The target is a bacterial protein containing a DUF1722 domain, and the sequence here may cover only that domain. Its site is a largely helical surface mixing hydrophobic patches with tyrosines, histidines and basic side chains.

Target sequence: MERVFCYRRWRDLTAQGLTRGKLVAFHTAHKLLLMAHSPKHYTEMGQFVAAAKARTPRELEAEYGALFMTALKVKATAKKHVNVMQHILGYLKRDLDAEDKSELLALIGDYHKNLVPLVVPLTLLKHHLARIPVPYIQDQIYLYPHPKELMLRNHV

Starting design, a 64-residue minibinder: MTEQEKKDNKAIIEFIFNFAIDLVIMFNQKHGPDSKYSPEAREKDFKEMIKILKQLKKIALDLL

Structure prediction before any mutation:
Amino acid sequence: MERVFCYRRWRDLTAQGLTRGKLVAFHTAHKLLLMAHSPKHYTEMGQFVAAAKARTPRELEAEYGALFMTALKVKATAKKHVNVMQHILGYLKRDLDAEDKSELLALIGDYHKNLVPLVVPLTLLKHHLARIPVPYIQDQIYLYPHPKELMLRNHV
Amino acid sequence: MTEQEKKDNKAIIEFIFNFAIDLVIMFNQKHGPDSKYSPEAREKDFKEMIKILKQLKKIALDLL
Repeated sequence: MERVFCYRRWRDLTAQGLTRGKLVAFHTAHKLLLMAHSPKHYTEMGQFVAAAKARTPRELEAEYGALFMTALKVKATAKKHVNVMQHILGYLKRDLDAEDKSELLALIGDYHKNLVPLVVPLTLLKHHLARIPVPYIQDQIYLYPHPKELMLRNHV
Repeated sequence: MTEQEKKDNKAIIEFIFNFAIDLVIMFNQKHGPDSKYSPEAREKDFKEMIKILKQLKKIALDLL
């Protein structure tokens, strides 16, 4: 189900004509989502995108599309979601005071213990990202999914 | 080199350095609780690595 929204975004992009810049933008927008599914595929796909000039746009479309769909078939677990949230915190923690950092860590821990749903720590993370911009991660699909996509993710 | 090619090259260079920074954060997160390496020393090394990568990104973009 979540993969249907991801596949649709990929098809919409490729229908426009893929460029290396568009591929970079697409991958960047999905990096945290990919990390929540498979950190291994995230790393491999980043290496693929970094070497994009070695391939034609047609090759990029076929090969990246296959990698993208394969990575999303790996199950996003609670532990992987915790890993992603801690990663976001890694960008923020130098600009957060000790109280805010402690509060975020506590909510992430509560999610890991099944005491709160994923949306709880994510909402607080998004609040801090609005105040402390990190351009590379602030416009992530992971943070701002389609509403139906978000409903499906919250059952994890 | 066309304007589109310049734009794409800039995007790729920015991505390479942002991805490198991202990997440093992932590494620090994974190995951050190593009790045998001072948290303060690790934090200092982490900040220095990020600073160097940001400087290299600026240098590479300025060469375009």

All structures and effects on binding here are computed, not measured. Each round alters the incumbent, the best design so far, and is compared with it. Substitutions are always in the binder.

## Round 1: Q29N

Gln29, in the binder's first helix, hydrogen-bonds to target Asn83 and His87 and rests against Gln86. Does Q29N hurt binding?

Result: No, predicted binding is essentially unchanged, and the incumbent stays. The shorter amide bonds to the target's Gln86 backbone instead, which may compensate.

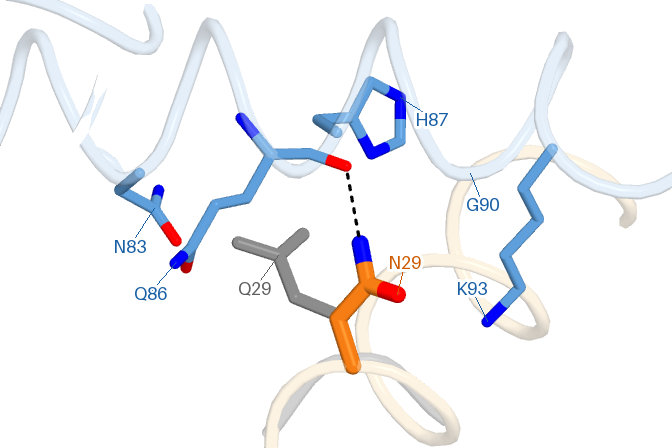
Q29N near target Asn83, Gln86 and His87, with the old side chain gray, the new one orange and target residues blue. These views use one predicted model apiece and draw its polar contacts as dashes; some don't hold up in repeat predictions, and the text doesn't count them.

## Round 2: I21K and M26Q

In the first helix, Ile21 grazes target Tyr91, while Met26 packs against target Met35, Tyr42 and His87. After I21K and M26Q, does the binder bind more or less avidly?

Result: More avidly, the prediction suggests, and both are carried forward. Lys21 lies against Tyr91, Gln26 only brushes its neighbors, and binder Asn28 and Gln29 gain hydrogen bonds to target Lys93. These contacts may help, but neither substitution can be credited alone.

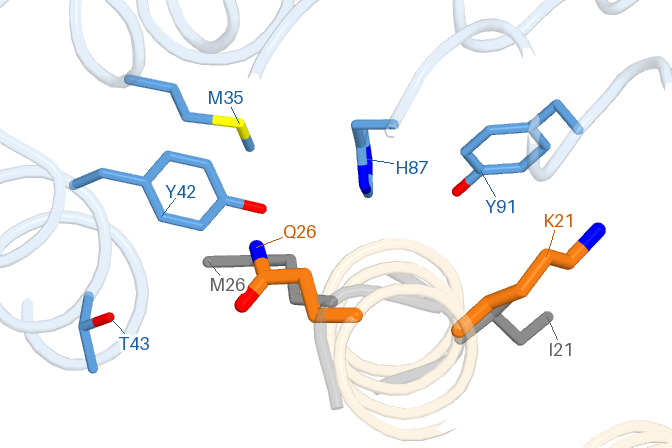
I21K and M26Q with target Met35, Tyr42, His87 and Tyr91.

## Round 3: I12P

Ile12, in the first helix, leans on target Arg20 and Lys53. Does I12P weaken the interaction?

Result: Yes, the predicted interaction weakens greatly. Pro12 keeps only Arg20, and binder Asp8 and Asn9 change their hydrogen bonds. Proline lacks a backbone NH and probably distorts the helix.

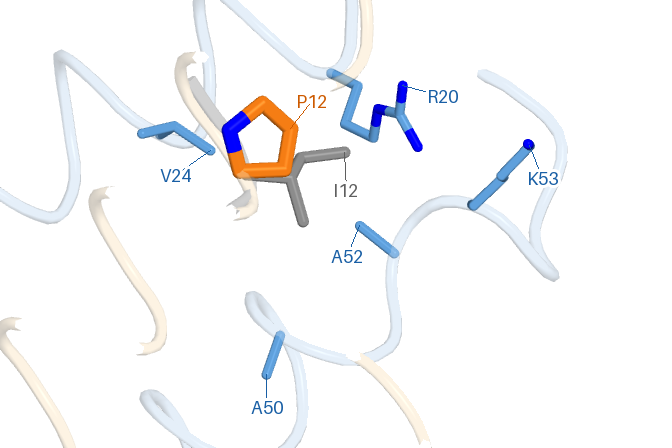
I12P between target Arg20 and Lys53.

## Round 4: D22Q

Asp22, midway along the first helix, forms a salt bridge with target Lys31 and hydrogen bonds with Tyr42, His87, Tyr91 and Tyr136. Does D22Q hurt binding?

Result: Yes, it badly hurts predicted binding. Gln22 still bonds to Lys31 and His87 but loses the salt bridge and the tyrosines. This cluster of donors apparently needs a short, charged acceptor.

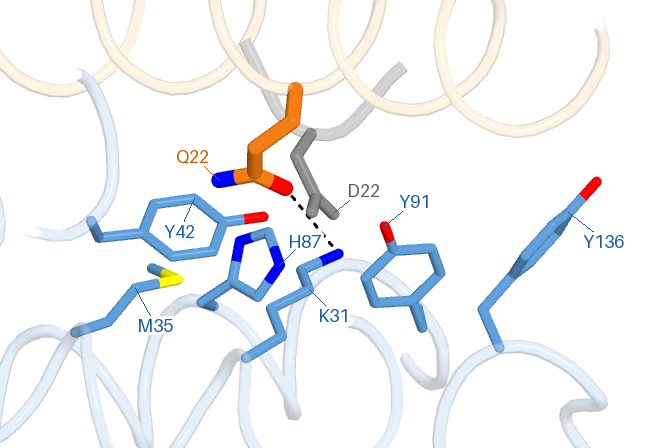
D22Q among target Lys31, Tyr42, His87, Tyr91 and Tyr136.

## Round 5: K36F

Lys36, in the loop between the binder's helices, has no lasting target contact. After K36F, is binding more or less avid?

Result: More avid in the model, and Phe36 joins the incumbent. It has no lasting contact here either, so the reason is uncertain. A ring may suit the nearby hydrophobic target residues Val82, Leu105 and Ile108 better than a charge does.

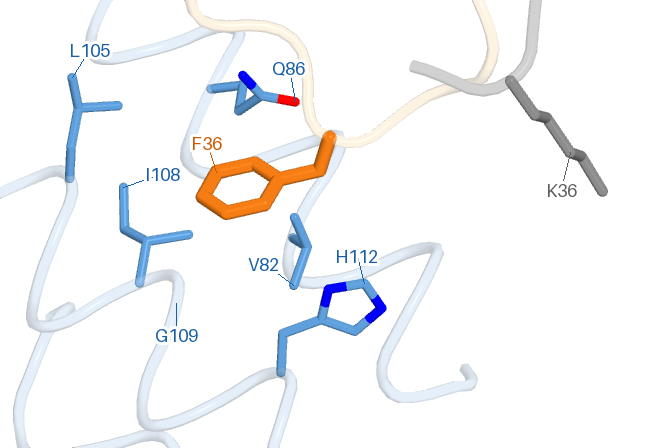
K36F near target Val82, Leu105 and Ile108, with the old binder laid onto the new pose.

## Round 6: I52K

Ile52, in the second helix, touches target Gln47. Does I52K weaken the interaction?

Result: No, the computed interaction is essentially unaffected, and Ile52 stays. Lys52 only skims target Thr43 and Gln47, suggesting that this contact contributes little.

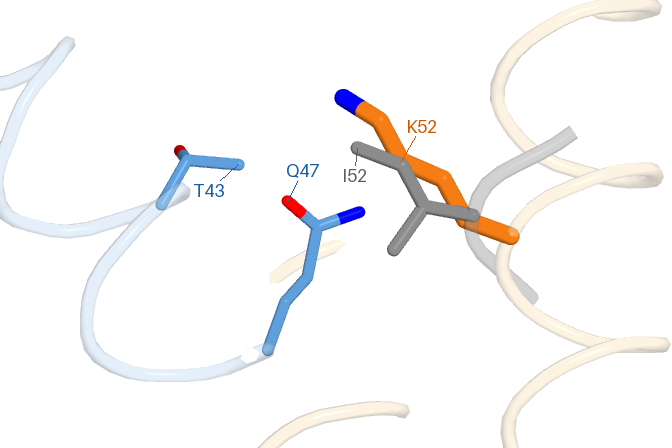
I52K beside target Thr43 and Gln47.

## Round 7: A11L and F46Y

Ala11, in the first helix, grazes target Gly21 and Val24; Phe46, in the second, makes no consistent target contact. Do A11L and F46Y hurt binding?

Result: Yes, predicted binding suffers severely. Leu11 still only grazes, Tyr46 meets target Arg94, and binder Asp8 loses its hold on target Arg20 and Gly21. The binder may have shifted, through either substitution.

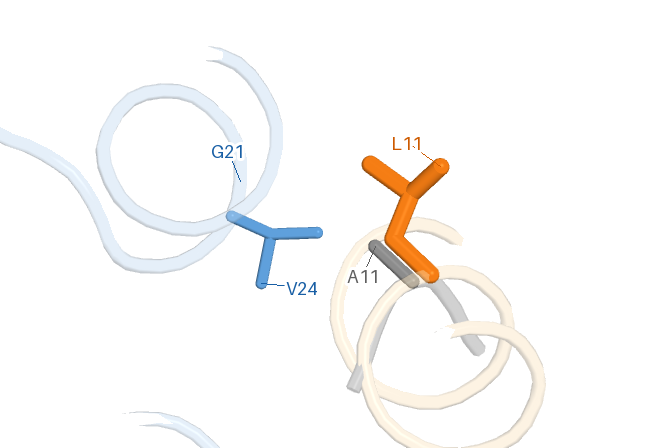
A11L beside target Gly21 and Val24.

## Round 8: I25T

Ile25, in the first helix, sits against target His87, Gly90 and Tyr91. After I25T, is binding more or less avid?

Result: Apparently neither; modelled binding looks unchanged, and Ile25 stays. Threonine, also branched near the backbone, keeps the same partners, so shape may matter more than hydrophobicity here.

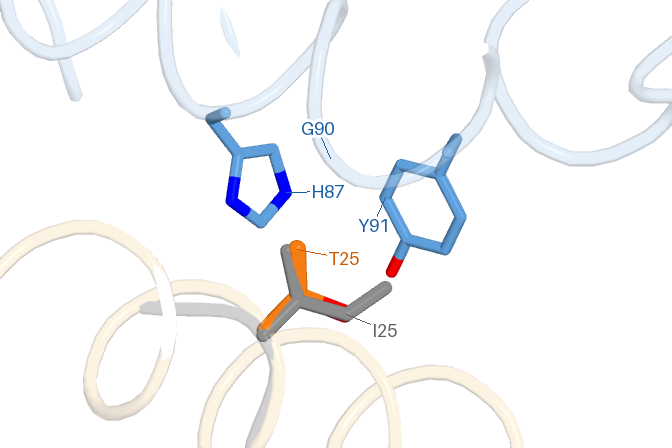
I25T against target His87, Gly90 and Tyr91.

## Round 9: A11L and Q29N

Ala11 still skims target Gly21 and Val24, while Gln29 now rests on target Gln86 and bonds to its backbone. Do A11L and Q29N weaken the interaction?

Result: No, the predicted interaction tightens, and both are kept. Leu11 settles onto Gly21, Asn29 retains Gln86, and binder Gln26 gains hydrogen bonds to target Asn83 and His87. Each substitution appeared earlier without a gain, so their value seems to depend on context.

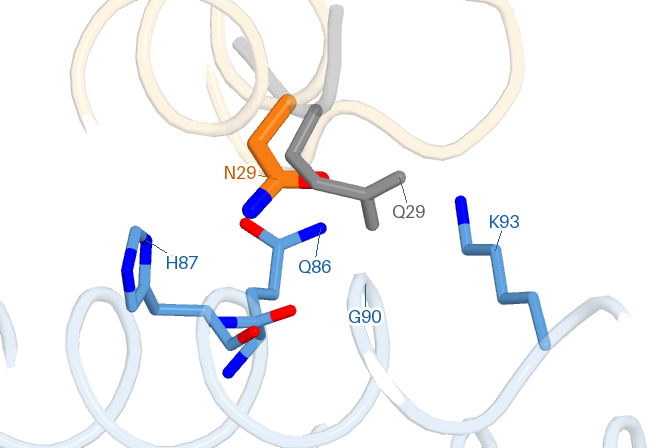
Q29N near target Gln86, His87, Gly90 and Lys93.

## Round 10: R42I

Arg42, in the second helix, has no stable contact with the target. Does R42I hurt binding?

Result: Yes, it hurts computed binding. Ile42 makes no such contact either, but binder Gln26 loses its bonds to target Asn83 and His87, hinting at an indirect effect.

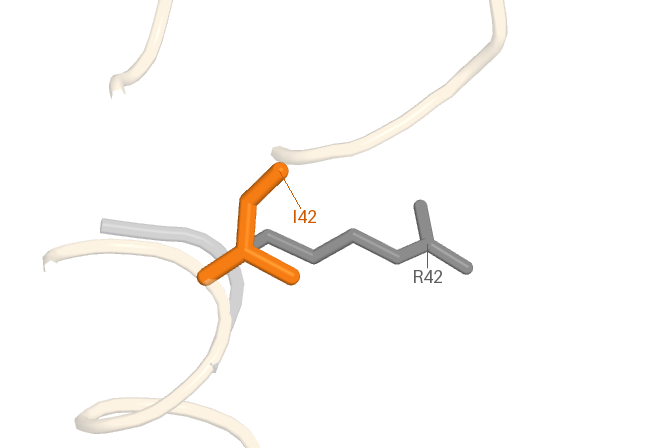
R42I, with no target residue close enough to draw.

## Round 11: L11R and L23M

In the first helix, Leu11 covers target Gly21 and Leu23 brushes target Thr43. After L11R and L23M, is binding more or less avid?

Result: Far less avid, by prediction. Arg11 makes only glancing contact, Met23 none that lasts, and binder Gln26 again loses its bonds. Arginine may be unwelcome near target Arg20, though the two effects cannot be separated.

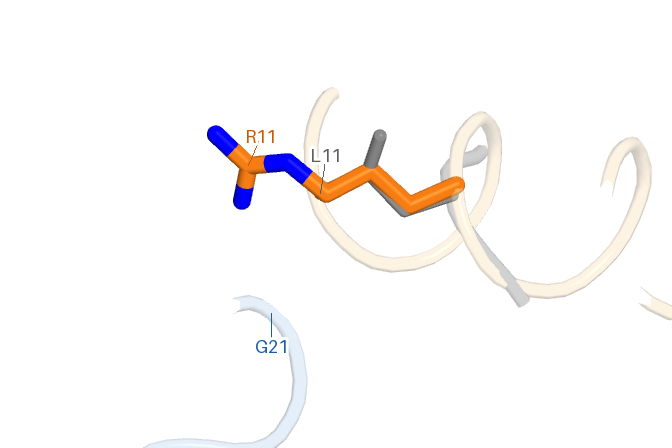
L11R beside target Gly21.

## Round 12: I16Y

Ile16, in the first helix, packs against target Ala50. Does I16Y weaken the interaction?

Result: Yes, the predicted interaction is far weaker. The model cannot place the binder reliably, so the new contacts are unknown. The ring may be too bulky for this spot.

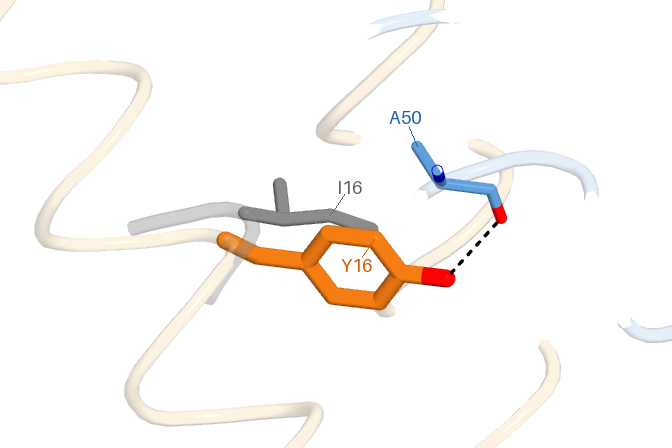
I16Y beside target Ala50.

## Round 13: Q4E

Gln4, near the start of the first helix, has no persistent target contact. Does Q4E hurt binding?

Result: No, predicted binding hardly moves, and Gln4 stays. Glu4 also remains clear of the target, probably too distant for its charge to matter.

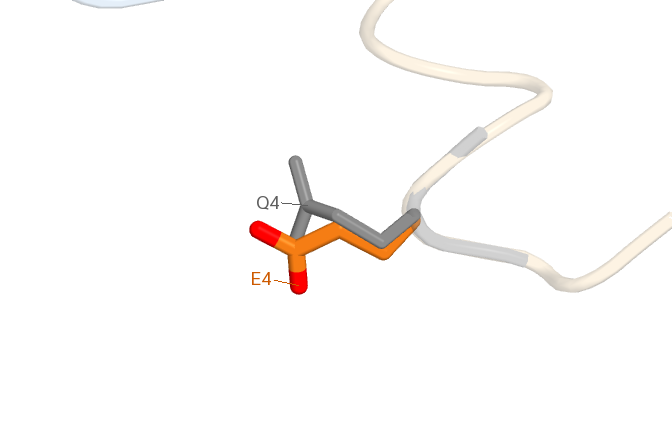
Q4E, with no target residue in range.

## Round 14: Y37D

Tyr37, in the loop, lies against target Lys79. After Y37D, is binding more or less avid?

Result: Less avid, the model suggests. Asp37 forms no salt bridge and loses the contact, while binder Gln26 loses its bonds. Packing against the lysine may matter more than offering an opposite charge.

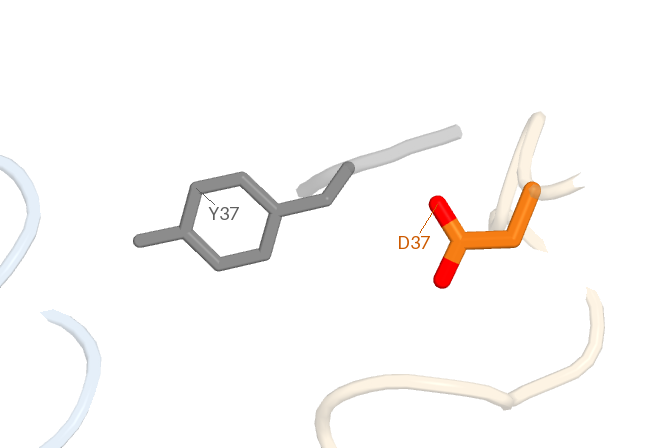
Y37D, with the old binder laid onto the new pose and no target residue in range.

## Round 15: F36H and I52L

In the incumbent, loop residue Phe36 nestles among target Val82, Gln86, Leu105, Ile108 and Gly109, and Ile52 touches target Gln47. Do F36H and I52L weaken the interaction?

Result: Yes, they weaken the computed interaction sharply. Neither new residue holds a target contact. Since position 52 tolerated lysine, suspicion falls on polar histidine suiting the hydrophobic patch poorly, though it is not tested alone.

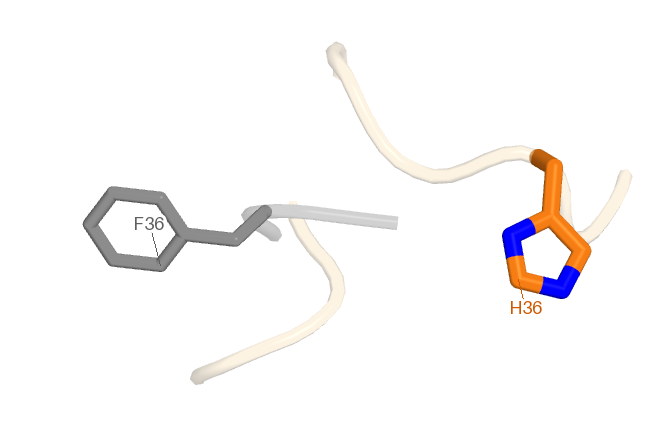
F36H, with the old binder laid onto the new pose and no target residue in range.

## Round 16: Y37E

Tyr37 still rests on target Lys79. Does Y37E hurt binding?

Result: Yes, predicted binding falls. Despite its longer reach, glutamate makes no lasting contact, and binder Gln26 again loses its bonds. Both acids apparently give up useful packing by the ring.

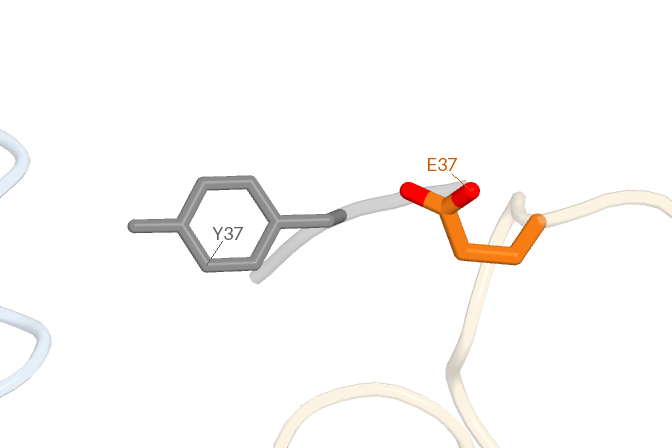
Y37E, with the old binder laid onto the new pose and no nearby target residue.

## Round 17: N9D and I59N

Asn9, in the first helix, grazes target Lys53; Ile59, in the second, covers target Ala50 and Ala51. After N9D and I59N, is binding more or less avid?

Result: Much less avid in the prediction. Asp9 gains a salt bridge to Lys53, but Asn59 leaves the alanines and binder Ile12 loses Ala50. Lost hydrophobic packing may outweigh the new charge pair, though neither change is isolated.

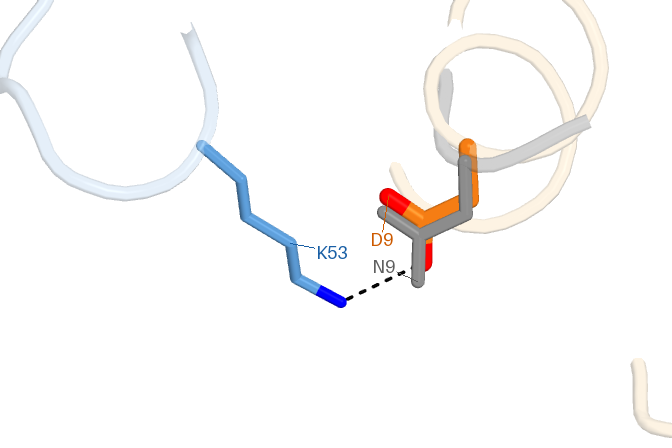
N9D beside target Lys53.

## What the target wants

The best design comes from round 9 and carries A11L, I21K, M26Q, Q29N and K36F. It is predicted to bind far better than the start, with a confidently modelled interface.

Final sequence: MTEQEKKDNKLIIEFIFNFAKDLVIQFNNKHGPDSFYSPEAREKDFKEMIKILKQLKKIALDLL

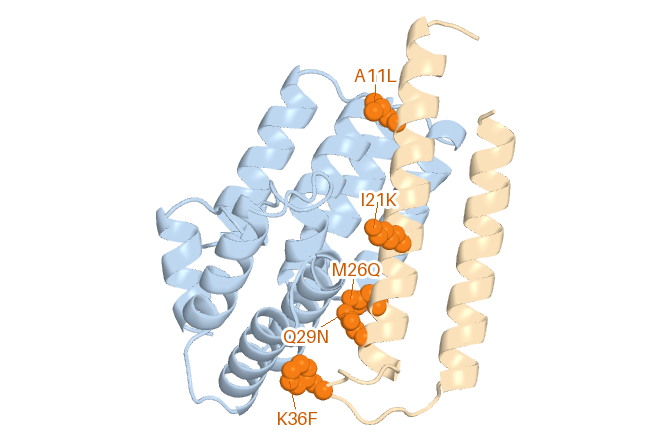
The final complex, with the target pale blue, the binder pale orange and side chains that differ from the start as orange spheres.

The predictions favor an unbroken first helix anchored by Asp22 in the target's polar cluster around Lys31. Binder Ile12, Ile16 and Ile59 supply aliphatic cover around target Ala50, with Leu11 on target Gly21. Binder Phe15 and Phe19, never varied, pack along the target's Val24 and Tyr42 to Ala50.

Further along, they favor amides at binder positions 26 and 29 facing target Asn83, Gln86 and His87, and a branched side chain at 25. In the loop they favor aromatics: Phe36 on the target's Val82, Leu105 and Ile108 patch, and Tyr37 against its Lys79.

They argue against proline at binder position 12, tyrosine at 16, glutamine at 22, acids at 37 and isoleucine at 42. More tentatively, they discourage trading hydrophobic packing at 11, 36 or 59 for polar side chains.